Minibinder design against a FeoC domain protein from Ignatzschineria

The target is the transcriptional regulator HTH-type FeoC domain-containing protein from Ignatzschineria.

Target sequence: MILIKLKAYVDREKEVPLGRLAHHFQMPEDLIANMMEHWVQKGLIQKQTSQCGQLDASLCGGCTSNCHTMAAPKATQTTVIYQAVEK

Starting binder: SDYSDYVKVKWTAPDDKTGEPIDVTMYMKEDGSDVKVKLSNDPGRVYTVEELPKVNPTIYRYAKLAKGDQ

Every structure and binding outcome here is a computed prediction, with no experimental measurement behind it.

Round 1. The starting binder, our first reference, takes three changes: M to R at position 28, E to D at 30 and Y to F at 62. M28 lies against target M1, I2, L3 and M35; E30 meets target H38, W39 and K42; and Y62 rests on target M27, P28 and L31. The predicted affinity trails the reference's by a wide margin, and the changes are dropped. No reliable docking emerges, so there are no new contacts to inspect. A charged arginine in a hydrophobic patch is a plausible culprit, but the three effects cannot be separated.

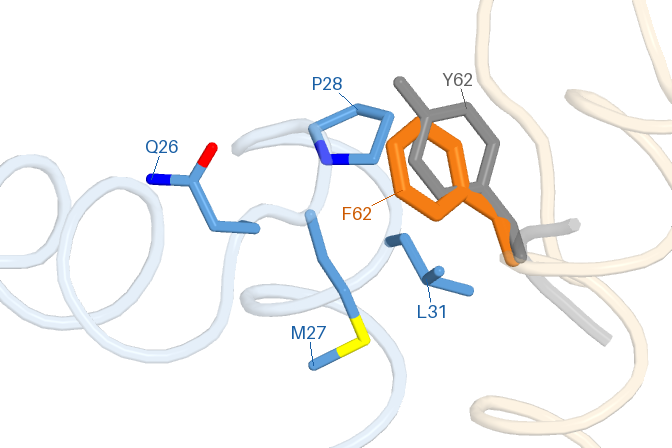
Y to F at position 62 beside target Q26, M27, P28 and L31, with the old side chain gray, the new one orange and target residues blue. In every panel, a dashed line is a polar contact in that particular model; only those that persist from model to model count as bonds in the text.

Round 2. The changes are V to A at position 9, W to F at 11 and G to S at 32. On the binder's first strand, V9 touches target N34 and M35, and W11 touches target D30 and L31; G32, in a loop, grazes target M1. This binder is predicted to outperform the reference and takes its place. All three positions keep their partners. Elsewhere, binder A66 and K67 gain backbone hydrogen bonds to target M1 and L65 reaches target Q26, while binder M28 loses target M1 and Y62 loses target L31. Smaller strand residues may let the binder settle differently, though no single change can take the credit.

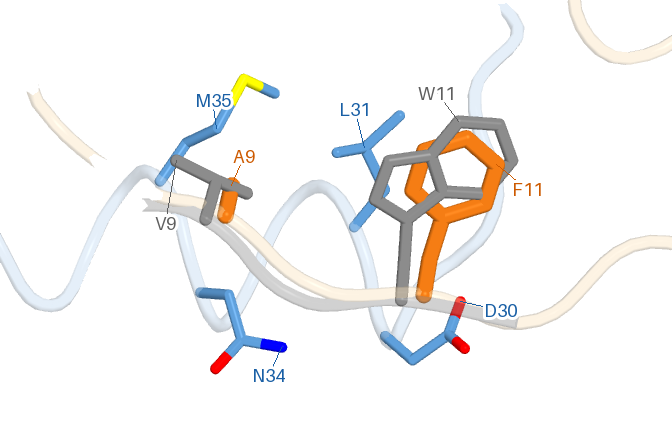
V to A at position 9 and W to F at 11, with target D30, L31, N34 and M35.

Round 3. Next is F to Y at position 11, where the binder's ring lies against target D30 and L31. The variant shows essentially no change in predicted affinity, and F11 stays. Tyrosine holds on to L31 but loses D30. The added hydroxyl finds no hydrogen bond across the interface, so it seems tolerated without being useful.

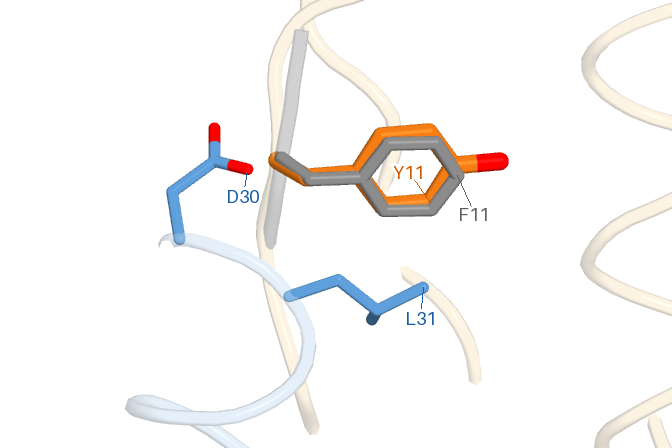
F to Y at position 11, with target D30 and L31.

Round 4. K changes to R at position 29, a binder loop residue that only brushes target L3. Binding is likely unchanged in the prediction, and we keep the lysine. Arginine is just as marginal to L3, as one might expect from exchanging two long, positive side chains at the rim.

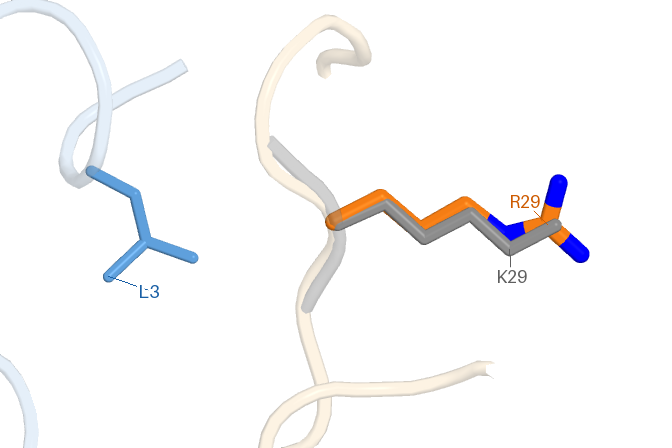
K to R at position 29, near target L3.

Round 5. Three changes come together: F to Y at position 11, E to S at 30 and S to W at 32. F11 touches target D30 and L31, and S32 skims target M1. E30 lies against target I4, H38 and W39, with a hydrogen bond to H38 and a salt bridge to K42. The computed affinity falls below the reference's, so none is kept. Y11 retains both partners and W32 spreads over target M1, L3 and I4, but S30 makes no lasting contact. Binder Y62 regains target L31, while M28, L65 and A66 each lose an interaction. Since Y11 alone is neutral, I suspect the short serine, the bulky tryptophan or both.

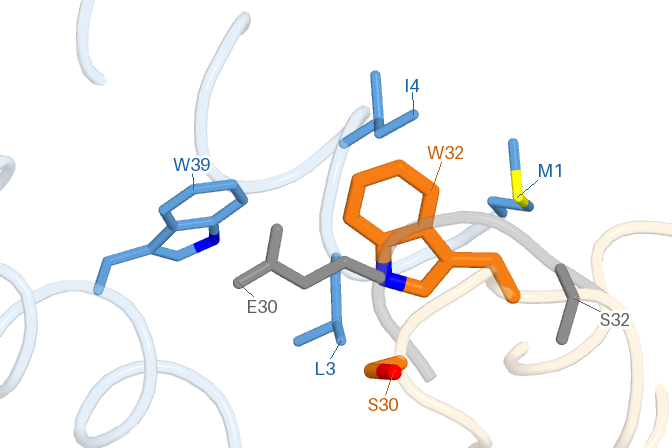
E to S at position 30 and S to W at 32, with the old binder laid onto the new pose beside target M1, L3, I4 and W39.

Round 6. Now E goes to Q at position 30, the binder glutamate that engages target I4, H38, W39 and K42. The modelled binder performs like the reference, which keeps E30. Glutamine still touches I4 and W39 and hydrogen-bonds to H38, but gives up the salt bridge and the broader contact with H38. The charge therefore looks dispensable when length and hydrogen bonding are preserved.

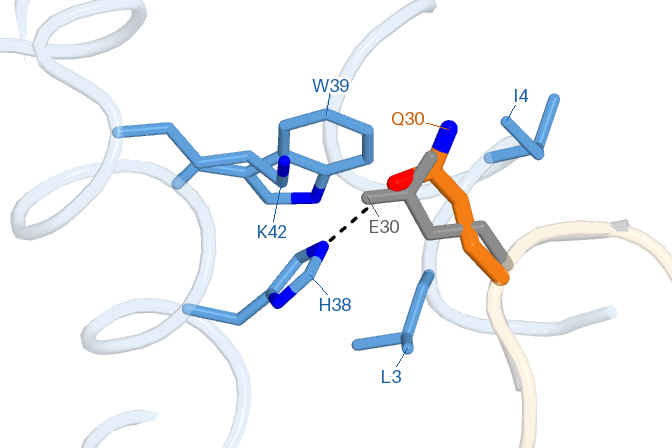
E to Q at position 30, with target L3, I4, H38, W39 and K42.

Round 7. S changes to F at position 33, where the binder's loop makes only glancing contact with target M1. The result is a gain in predicted affinity, and this becomes the reference. The phenyl ring now sits against M1. Methionine's flexible, nonpolar side chain is a good partner for an aromatic face, and burying that surface probably explains the gain.

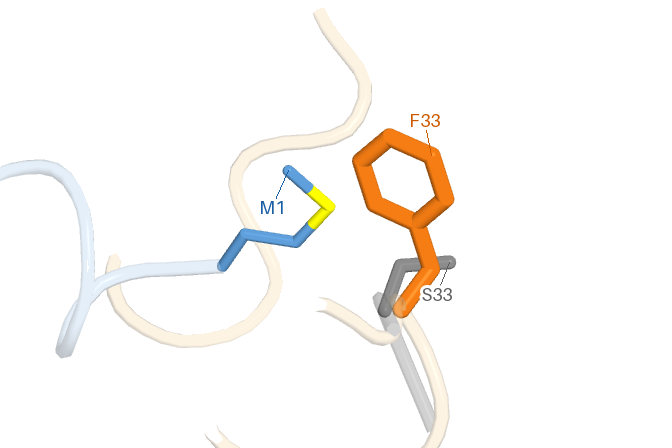
S to F at position 33, beside target M1.

Round 8. At position 33, F goes to Y, altering the binder ring that covers target M1. The model suggests no real difference in binding, so F33 remains. Tyrosine makes the same contact, which implies that the ring does the work and the hydroxyl matters little.

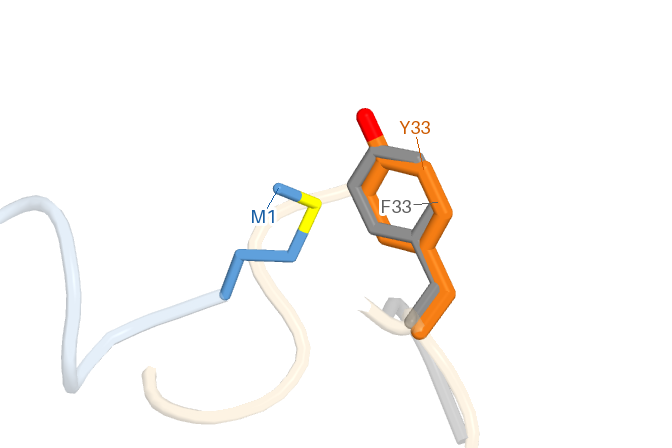
F to Y at position 33, beside target M1.

Round 9. The change is S to F at position 4, in a loop near the binder's N terminus with no consistent target contact. Predicted affinity about equals the reference's, and the serine stays. The phenylalanine finds no partner either; an added ring presumably helps only where there is target surface to cover.

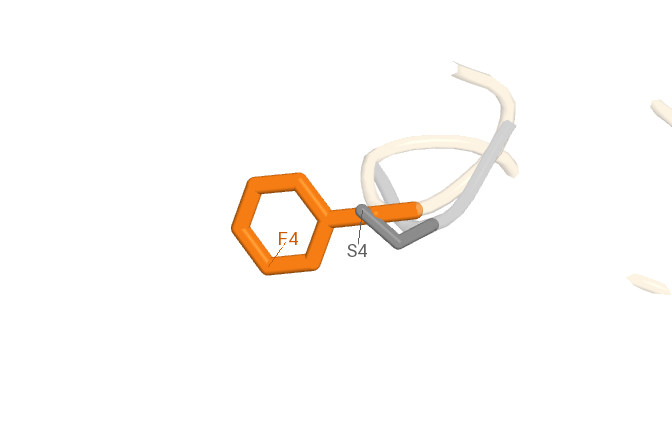
S to F at position 4, with no target residue close enough to draw.

Round 10. K goes to L at position 67 in the binder's helix, where the backbone hydrogen-bonds to that of target M1. This binder is expected to underperform the reference and is set aside. The backbone bond survives, and the one contact lost is some way off, between binder E30 and target I4. The contacts do not really explain the drop.

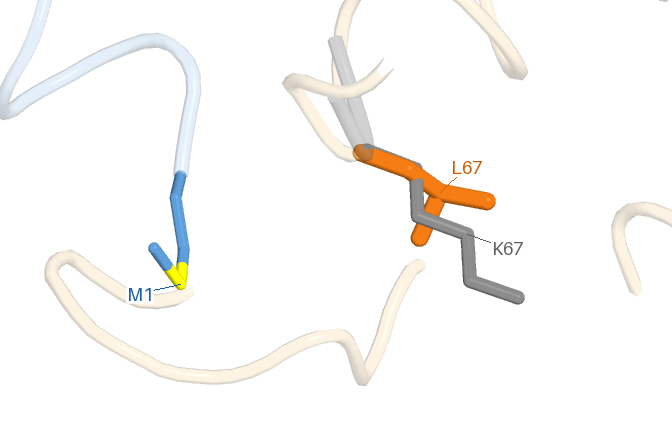
K to L at position 67, beside target M1.

Round 11. D changes to E at position 31, a binder loop residue just within reach of target M1 and I4. The prediction is a loss in affinity, so D31 is retained. Glutamate grazes the same two residues, leaving no explanation at the interface. Aspartate often braces turns by bonding to nearby backbone, and the longer side chain may do that less well.

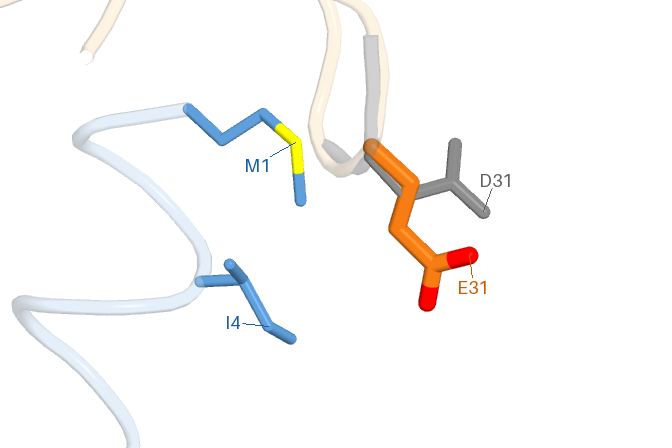
D to E at position 31, near target M1 and I4.

Round 12. K goes to S at position 10, on the binder's first strand, where the backbone hydrogen-bonds to target N34. Binding is predicted to be worse, and the lysine stays. Serine keeps that bond, while binder L65 loses touch with target Q26. The cause is unclear from the contacts, although lysine may support the strand or complement nearby negative charge.

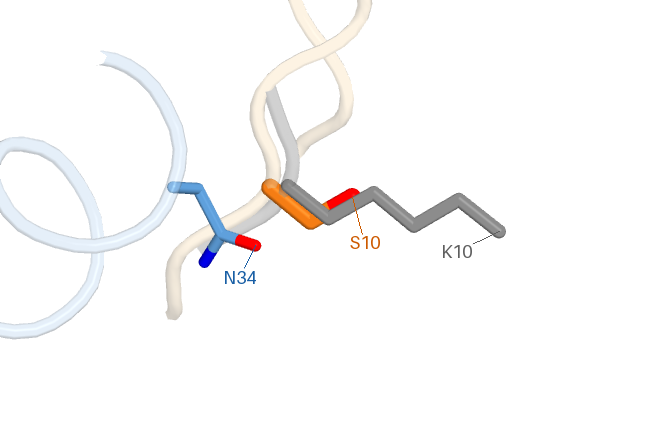
K to S at position 10, beside target N34.

Round 13. V changes to M at position 7, a binder strand residue seated against target L3 and H38. The modelled affinity trails the reference's, and V7 is kept. Methionine holds both partners and adds target M35; binder F11 picks up target D30, while binder E30 loses target I4. The extra reach brings no benefit, perhaps because compact, branched valine suits both the strand and the available space.

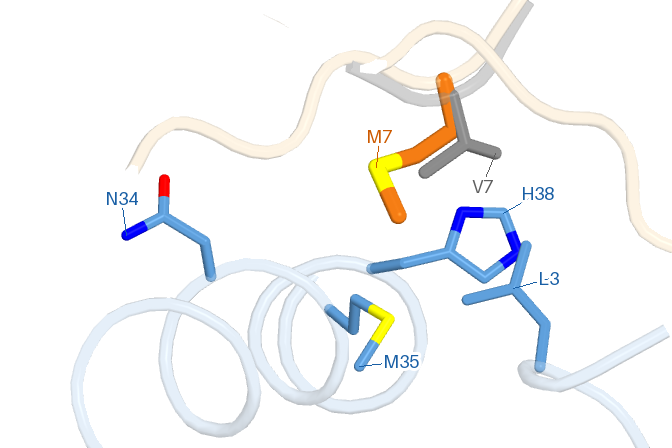
V to M at position 7, with target L3, N34, M35 and H38.

Round 14. A goes to L at position 9, where the binder's methyl group faces target N34 and M35. The binder is predicted to perform far below the reference, so alanine stays. Leucine additionally reaches target L31, but binder T12 loses its backbone hydrogen bond to target D30 and binder A66 loses side-chain contact with target I2. The larger residue probably wedges the surfaces apart, which fits the presence of alanine among the successful changes of round 2.

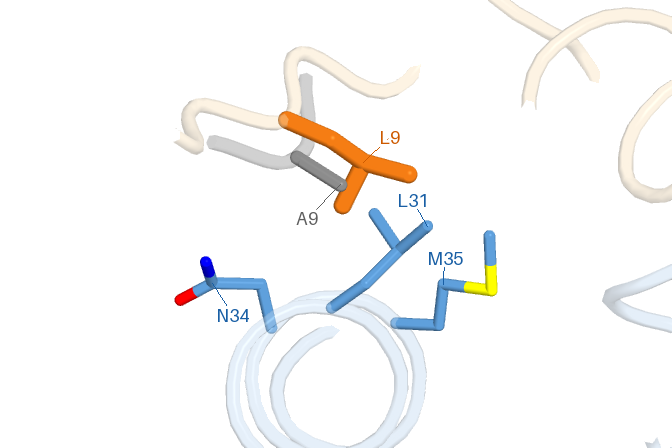
A to L at position 9, with target L31, N34 and M35.

Round 15. E changes to M at position 30, replacing the binder's partner for target I4, H38, W39 and K42. Computed affinity drops, and the change is discarded. Methionine touches target L3, I4 and W39 but bonds to neither H38 nor K42. Binder M28 shifts from target L3 to M1, F11 gains target D30, and the backbone bonds from binder A66 and K67 to target M1 disappear. Since glutamine also lacks the salt bridge yet fares well, the hydrogen bond to H38 seems the more important loss.

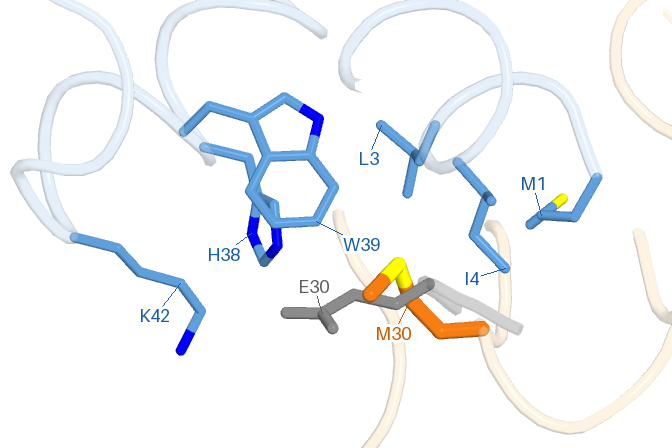
E to M at position 30, with target M1, L3, I4, H38, W39 and K42.

Round 16. A goes to V at position 66 in the binder's helix. The alanine touches target I2 and makes backbone hydrogen bonds to target M1 and I2. The prediction is for better binding, and this is the new reference. Valine keeps both interactions with I2 and reaches target M27, though the bond to M1 goes. Binder F11 gains target D30, while binder M26 and E30 lose target L31 and I4, respectively. The two extra methyl groups likely fill a hydrophobic gap between I2 and M27.

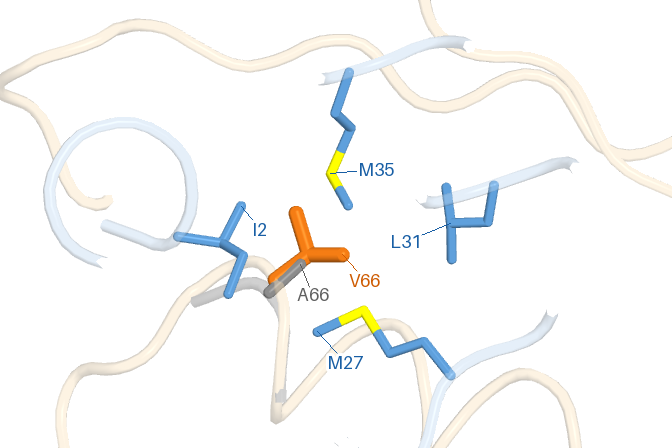
A to V at position 66, with target I2, M27, L31 and M35.

Round 17. E changes to R at position 20, on the binder's second strand, with no persistent target contact. Predicted affinity roughly matches the reference's, and E20 stays. Arginine makes no lasting contact either, so the charge reversal seems too remote to matter.

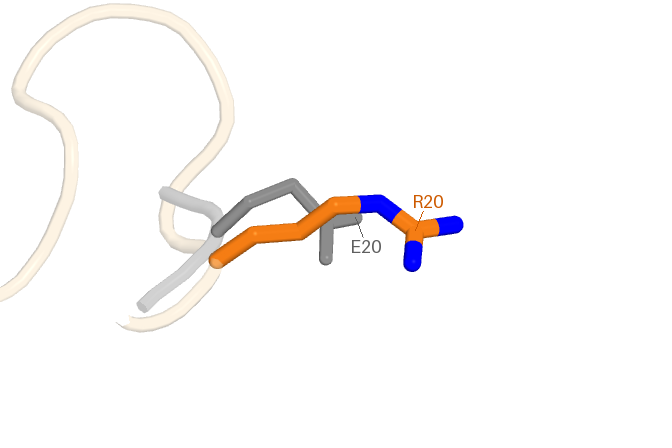
E to R at position 20, with no target residue close enough to draw.

The best design overall comes from round 16 and carries A9, F11, S32, F33 and V66. Its interface is modelled with confidence, and it is predicted to bind far better than the starting binder.

Final sequence: SDYSDYVKAKFTAPDDKTGEPIDVTMYMKEDSFDVKVKLSNDPGRVYTVEELPKVNPTIYRYAKLVKGDQ

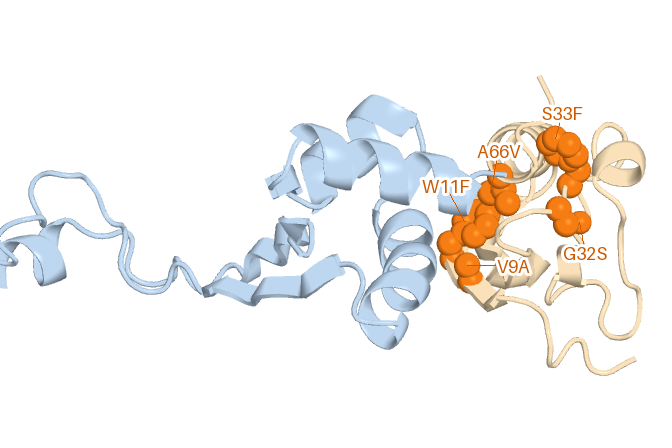
The whole final complex, with the target pale blue, the binder pale orange and side chains that differ from the start as orange spheres.

For this target, the predictions favor a close-fitting binder strand along the helical surface from D30 to H38. That means compact valine at binder position 7, against target L3 and H38, tiny alanine at 9, and an aromatic ring at 11 over target D30 and L31. The backbones of binder K10 and T12 add hydrogen bonds to target N34 and D30.

Around the target's hydrophobic N terminus, they favor an aromatic ring at binder position 33 for target M1, and valine at 66 for target I2 and M27. Binder M28 covers target L3 and M35, while Y62 and L65 cover the target's Q26 to P28 loop, though none of these three is tested alone. Position 30 appears to need a long polar side chain, glutamate or glutamine, that can lie against target W39 and hydrogen-bond to H38.

The predictions argue against more bulk at binder positions 7 and especially 9, and against losing the polar tip at 30. They also favor leaving binder K10, D31 and K67 alone, although the contacts do not show why. The changes at 4, 20 and 29, which have little or no reach to the target, bring no predicted benefit.